# Side-chain swaps in a minibinder against a cupin domain

The target is a cupin type-2 domain-containing protein.

Target sequence: MIINPENVPSRTSSIYPAEFQPLVIGRVKQALGNAAGLRNFGVNLVTLAPGSCSALRHWHTKQDEFIYLIQGEVTLVTNAGEQILKPGMMAGFAAGKADGHQLVNHSQALVVYLEVGDRTADDEAYYPDDDLVAKSDAGGNRIFTHQDGALYET

Starting binder sequence: MSIKSLIVQIIFLFESLAKSIARFYKLLKSGGGKKKKKKKSDSYDFFDDYDDGVTLESAKKDIKTNAKNIFKYLKKLLASQ

Predicted starting complex, target first:
Amino acid sequence: MIINPENVPSRTSSIYPAEFQPLVIGRVKQALGNAAGLRNFGVNLVTLAPGSCSALRHWHTKQDEFIYLIQGEVTLVTNAGEQILKPGMMAGFAAGKADGHQLVNHSQALVVYLEVGDRTADDEAYYPDDDLVAKSDAGGNRIFTHQDGALYET
Amino acid sequence: MSIKSLIVQIIFLFESLAKSIARFYKLLKSGGGKKKKKKKSDSYDFFDDYDDGVTLESAKKDIKTNAKNIFKYLKKLLASQ
């Protein structure tokens, strides 16, 4: 199925607890995988305005992630530090590798990248820089907790 | 953030607002063709791709988010003068 991004709705809201939402202001996602009827993994086109981030720096226990940079220069942050990616560069983040990753737009222009992630059930995400853990409930909804297990207010 | 970066961000947020408003009115004009979906978890890093479309609720939420963020960034720009 051919996808024209102009026909794919944009999403700008986030489910992060309120104190973390400022990090993703200026992030827009378009669910390309959903537009094509894909079910086993997700594919989003993501646009980051200057100062915006892909996410809090994190890693997954069960879900693989992959990104492909289409436009602009973005900073990849990992345990090894910061590295600038340029258009055409890619990165993969294997499930279970505790190497927190994040893209940050430190430039003065828009950044556009493709992100791909699988939908393996019972996944958890850990955030090395923040008091935050993400878990999945039985319905597939994300539940956010503090590192000690206490719930965030919804 | 430089003044240039703030301006690029603000322009982008206005474009996002315009798109979310247009989507809201398009959904409103189509009338009861789509039922309200239960809230789906948005994976900050995890895709919930079983959502079969954009709802009136999601468009309304995006309008509110975009408007709030425009105001925040306009304040930042004015403070940088």
């Amino acid at each position: 199925m051919i996808i024209n991004p102009e026909n794919v709705p944009s999403r700008t809201s986030s489910i992060y607890p309120a104190e973390f939402q400022p990090l993703v202001i200026g992030r827009v996602k378009q669910a390309l995988g959903n537009a094509a009827g894909l079910r086993n993994f997700g594919v989003n086109l993501v646009t980051l305005a200057p100062g915006s981030c892909s996410a809090l720096r994190h890693w997954h226990t069960k879900q693989d992630e992959f990104i492909y940079l289409i436009q602009g220069e973005v900073t990849l942050v990992t345990n090894a530090g910061e590295q600038i990616l340029k258009p055409g560069m890619m990165a993969g983040f294997a499930a279970g590798k505790a190497d927190g990753h994040q893209l940050v737009n430190h430039s003065q222009a828009l950044v556009v990248y493709l992100e791909v992630g699988d939908r393996t059930a019972d996944d958890e995400a850990y955030y090395p820089d923040d008091d935050l853990v993400a878990k999945s409930d039985a319905g597939g909804n994300r539940i956010f907790t503090h590192q000690d297990g206490a719930l965030y207010e919804t | 953030m430089s003044i240039k970066s703030l301006i690029v961000q603000i322009i982008f947020l206005f474009e996002s607002l315009a798109k979310s408003i247009a989507r809201f009115y398009k959904l409103l004009k189509s009338g009861g063709g789509k039922k309200k979906k239960k809230k789906k978890s948005d994976s900050y890093d995890f895709f919930d791709d079983y959502d079969d479309g954009v709802t009136l609720e999601s468009a309304k939420k995006d309008i509110k988010t975009n408007a709030k963020n425009i105001f925040k960034y306009l304040k930042k720009l004015l403070a940088s003068q």

Binding was never measured; all structures and outcomes here are computed predictions.

Design 1. With S to H at position 16 and D to N at position 49, the modelled complex seems more loosely bound than with the starting binder, which remains the template for further swaps. Helical S16 only grazes target T12 and V28, while loop residue D49 forms a salt bridge with target R119. The variant cannot be placed reliably; lost charge or added bulk could be responsible.

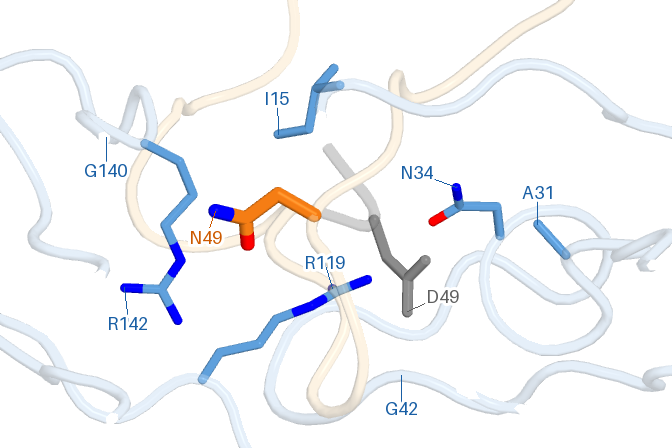
D to N at binder position 49, overlaid on the earlier pose near target R119 and R142, with the old side chain gray, the new one orange and target residues blue. Dashes in these pictures mark polar contacts in a single prediction; the text goes by what most predictions agree on, which may be fewer bonds.

Design 2. In the variant with K to R at position 72, predicted recognition of the target about equals the template's. Both side chains lean on target I25 from the second helix, probably through their similar aliphatic stems. K72 stays.

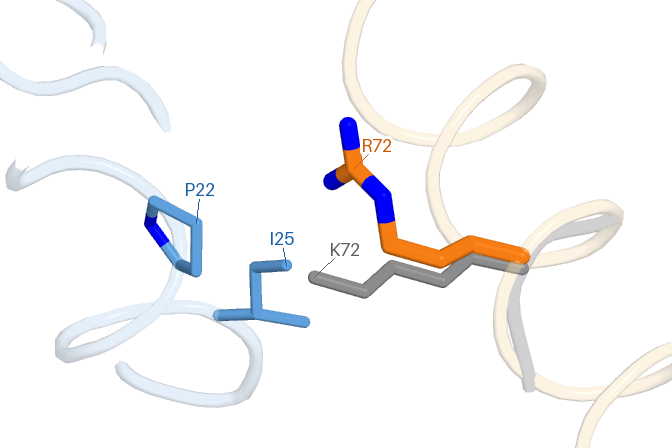
K to R at position 72, with target P22 and I25.

Design 3. Swapping F to E at position 46 and F to M at position 47 is predicted to destabilize the complex. In the template's loop, F46 makes only glancing contacts, but F47 lies against target G42, N44 and E115 to G117. No dependable pose emerges. Losing that ring may matter, as may the added charge, and neither swap is kept.

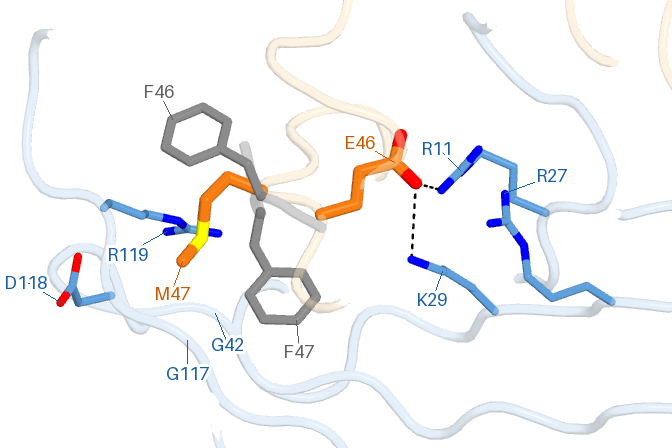
F to E at position 46 and F to M at position 47, with target G42 and G117 to R119.

Design 4. Once F to M at position 46 is in the sequence, affinity is expected to be about unchanged. The pose shifts: M46 meets target H60 and E65, and its backbone hydrogen-bonds to target Q63. These closer contacts bring no evident benefit, so the template stands.

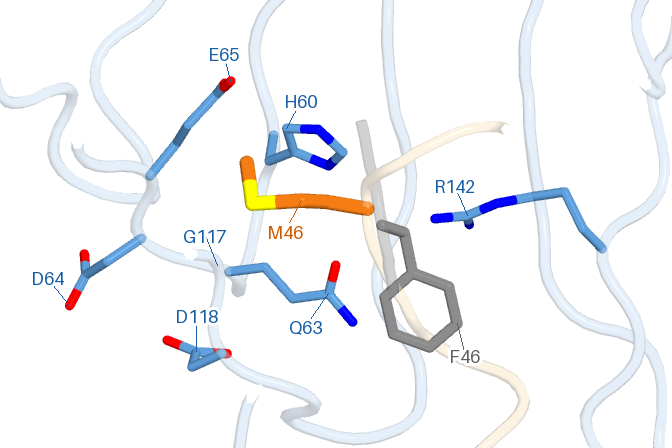
F to M at position 46, with target H60, Q63 and E65.

Design 5. With S to M at position 41, the modelled complex seems about as tightly bound. Serine rests against target R142, whereas methionine finds no lasting partner, suggesting that this loop contact contributes little. S41 stays.

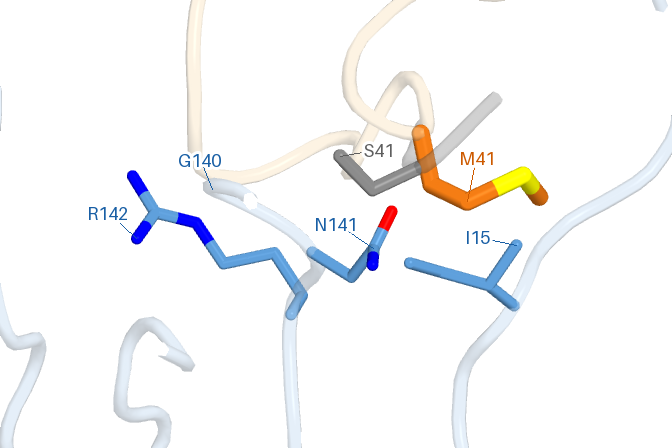
S to M at position 41, with target G140 to R142.

Design 6. In the variant with N to E at position 69, predicted recognition is poorer than in the template. N69, in the second helix, sits against target I25. The variant has no reliable pose, but a charge beside that hydrophobic side chain is plausibly costly. N69 stays.

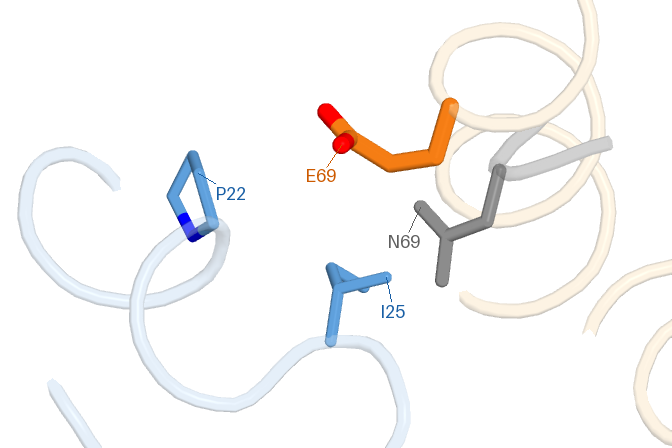
N to E at position 69, with target P22 and I25.

Design 7. Swapping K to L at position 40 leaves the complex's predicted stability about unchanged. Either loop residue merely brushes target N141. The pose shifts, and binder F47 and D62 lose some contacts without evident penalty. The swap is not kept.

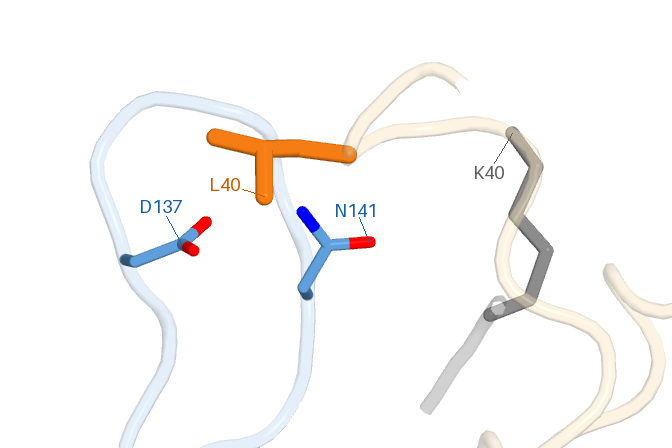
K to L at position 40 near target D137 and N141, with the old binder overlaid on the new pose.

Design 8. Once K to Y at position 4 and D to Y at position 62 are in the sequence, expected affinity is far lower. K4 touches target Q108, while D62 lies against target R11 and hydrogen-bonds to the backbones and side chains of T12 and S13. Tyrosine probably cannot reproduce that compact network, though the swaps are not separated and the variant's placement is uncertain. Both are discarded.

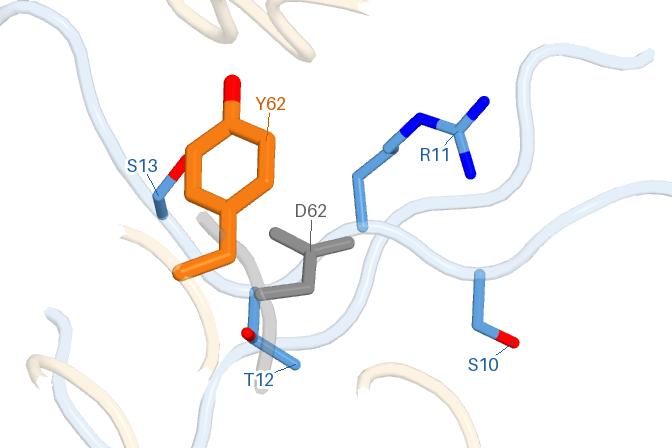
D to Y at position 62, with target S10 to S13.

Design 9. With F to P at position 46, the modelled complex seems far more tightly bound. Where phenylalanine skimmed the surface, proline nestles against target H60, Q63, E65 and G117. The pose shifts, adding hydrogen bonds from binder S43 to the target R119 backbone and from the binder Y44 backbone to target Q63. Methionine reached similar partners without benefit, so proline may help by restricting the loop's shape. This design becomes the template.

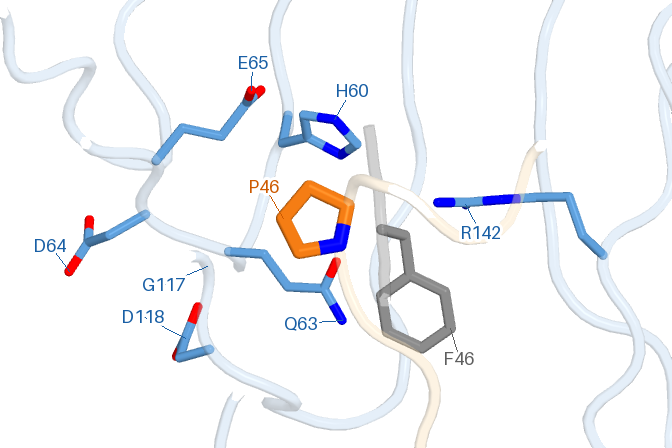
F to P at position 46, with target H60, Q63, E65 and G117.

Design 10. In the variant with Y to Q at position 44, predicted recognition roughly matches the template's. Glutamine gives up tyrosine's hydrogen bonds to target D123 and S136, but keeps the backbone bond to target Q63 and contact with R142. The ring appears dispensable, although Y44 stays.

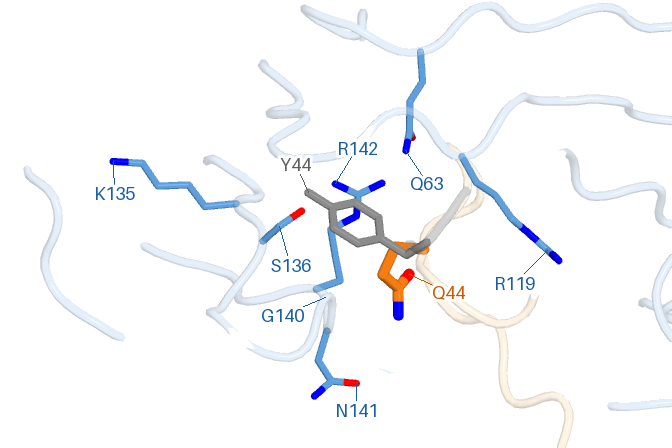
Y to Q at position 44, with target Q63, S136 and R142.

Design 11. Swapping Y to S at position 50 is predicted to destabilize the complex. The loop tyrosine lies against target R11 and K29 and hydrogen-bonds to N44. Serine only grazes the target and is probably too short to span these partners. Y50 stays.

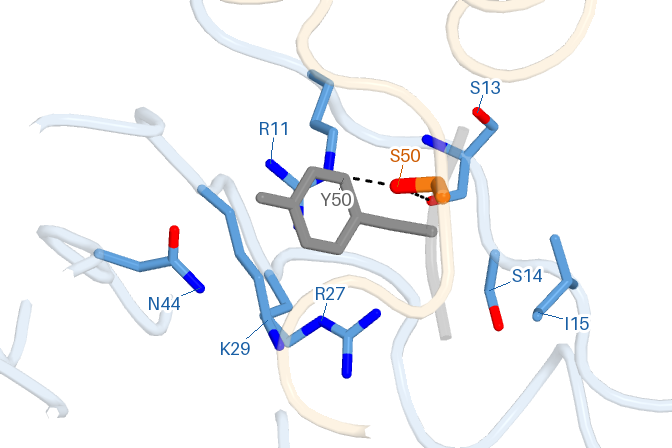
Y to S at position 50, with target R11, K29 and N44.

Design 12. Once D to N at position 51 is in the sequence, expected affinity is lower. D51 holds target R11 through a salt bridge and a backbone hydrogen bond, while asparagine makes no persistent contact. Because the two are nearly the same size, charge is the likely difference. D51 stays.

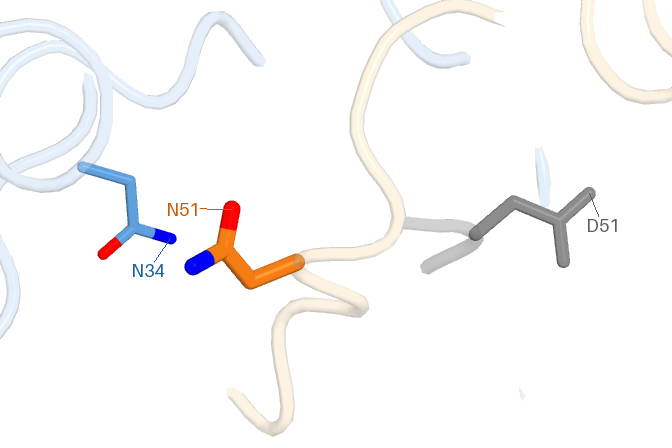
D to N at position 51 near target N34, with the old binder overlaid on the new pose.

Design 13. With D to R at position 45, the modelled complex seems far more loosely bound. Aspartate touches target G42 and forms a salt bridge with R119; arginine hardly engages the target and presumably repels R119. New contacts elsewhere do not compensate, and D45 stays.

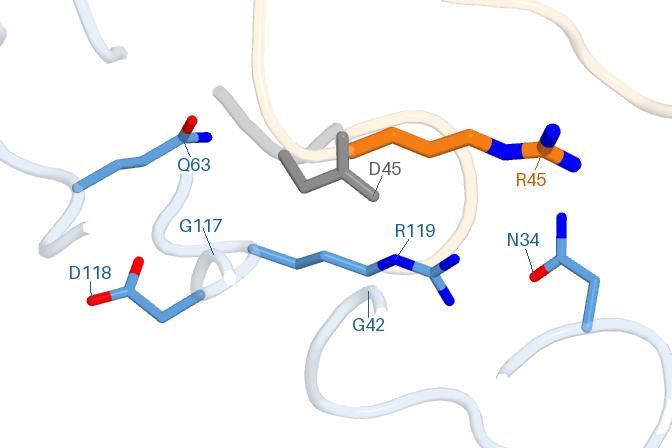
D to R at position 45, with target G42, D118 and R119.

Design 14. In the variant with V to L at position 8 and D to N at position 49, predicted recognition is far poorer. V8 rests on target P50. In this template, D49 forms salt bridges with target R27 and K29 and hydrogen bonds with S14, I15 and Y16. The variant lacks a reliable pose. Neutralizing D49 is a plausible cause, but that swap is never tested alone. The template stands.

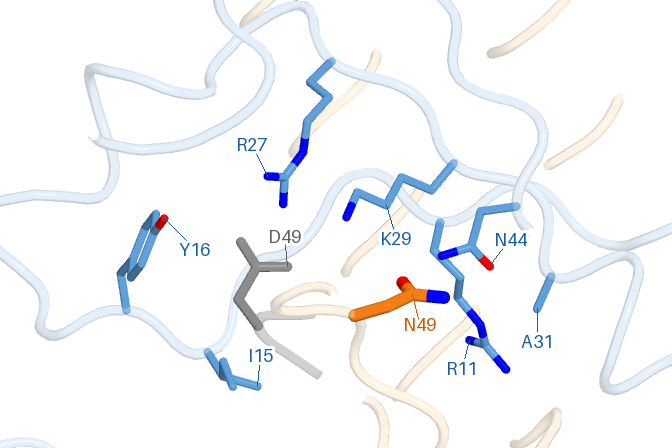
D to N at position 49, with target Y16, R27 and K29.

Design 15. Swapping K to F at position 19 and D to N at position 62 is predicted to destabilize the complex greatly. K19 scarcely reaches target S10, whereas D62 pairs with target R11 and hydrogen-bonds to T12 and S13. This points toward the lost carboxylate, but with two swaps and no trustworthy pose, F19 cannot be excluded. Neither is kept.

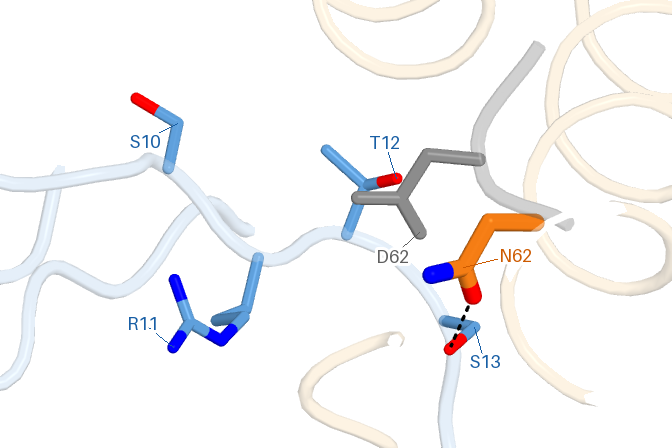
D to N at position 62, with target R11, T12 and S13.

Design 16. Once Q to M at position 9 is in the sequence, expected affinity is higher. On the first helix, glutamine hydrogen-bonds to the target I25 backbone and touches A49. Methionine trades that bond for packing across target I25, G26 and A49, a patch that apparently suits a flexible nonpolar side chain. This becomes the template, carrying P46 and M9.

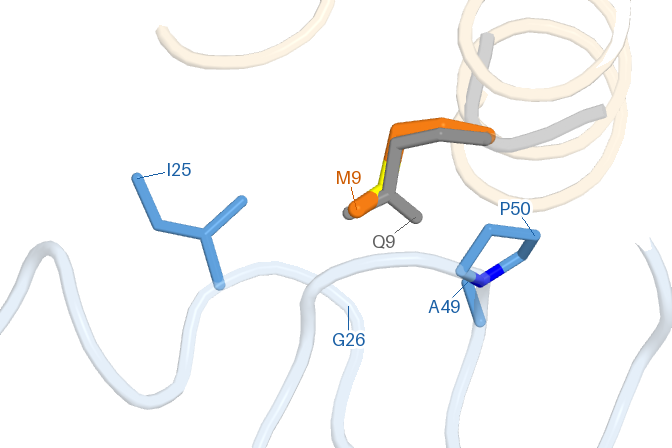
Q to M at position 9, with target I25, G26 and A49.

Design 17. With D to P at position 48 and S to T at position 58, the modelled complex seems more tightly bound. Neither original residue engages the target much. P48 now fits against target H60, A134, R142 and F144, and T58 reaches target R11 from the second helix. Either could help by burying more surface, and both enter the template.

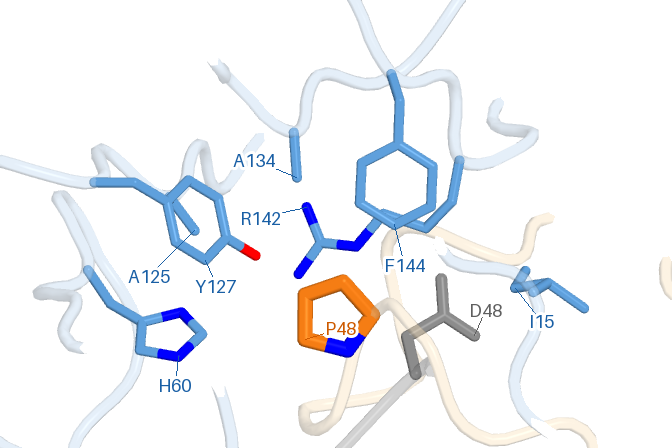
D to P at position 48, with target H60, A134, R142 and F144.

Design 18. In the variant with D to S at position 42 and D to K at position 51, predicted recognition is poorer. S42 gains a hydrogen bond to target R119 where aspartate had no steady partner. K51 keeps its backbone bond to target R11 but loses the salt bridge, which fits the charge preference inferred in design 12. The template stands.

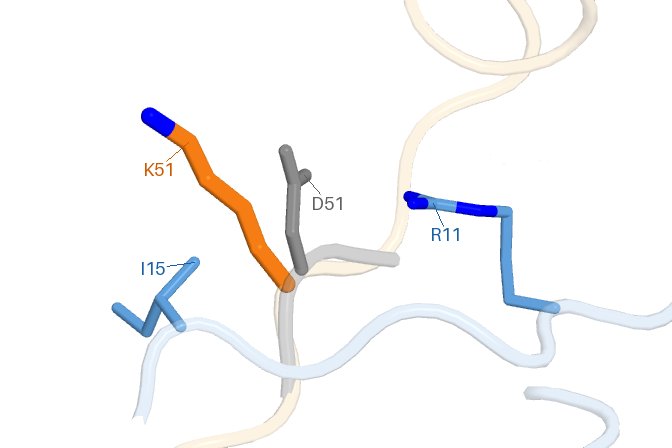
D to K at position 51, with target R11 and I15.

Design 19. Swapping S to Q at position 2 and S to L at position 5 is predicted to destabilize the complex greatly. Position 2 loses its hydrogen bond to target Q108. L5 keeps serine's contact with target P50 and adds Q108, but binder M1 and K4 lose their contacts with those residues. Larger side chains may crowd the start of the helix, and neither is kept.

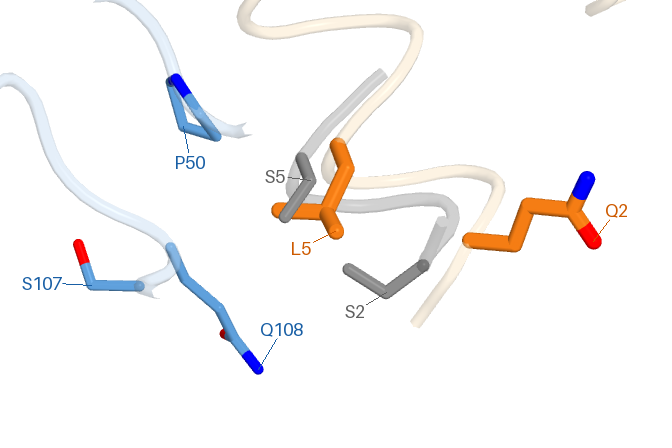
S to Q at position 2 and S to L at position 5, with target P50, S107 and Q108.

The best overall is design 17, which carries M9, P46, P48 and T58 and is predicted to bind far better than the starting binder.

Final binder sequence: MSIKSLIVMIIFLFESLAKSIARFYKLLKSGGGKKKKKKKSDSYDPFPDYDDGVTLETAKKDIKTNAKNIFKYLKKLLASQ

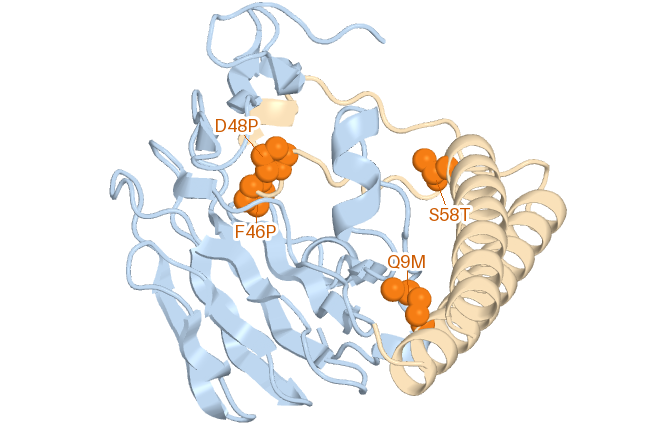
The final complex, with the target pale blue, the binder pale orange and side chains that differ from the start as orange spheres.

The predictions favor a binder that sets two helices and the loop between them against this target. On the first helix, nonpolar M9 and F12 cover the surface around target I25, G26, V28 and A49, while small residues at binder positions 2 and 5 appear to suit target P50 and Q108. On the second, aspartate is favored at position 62, facing target R11 to S13, and neutral asparagine is preferred to glutamate at position 69.

In the loop, the predictions favor proline at position 46 most clearly, and P48 as a pair with helical T58. They also favor tyrosine at position 50 and aspartate at positions 45 and 51, near target arginines. Support for binder F47 and D49, like that for D62 and the two N-terminal serines, comes only from paired swaps. The swaps tried at positions 40, 41, 44 and 72 make little difference. The changes to avoid are neutralizing or reversing the acids that face the target's basic residues, shrinking the well-packed aromatics, and adding bulk at the binder's N-terminus.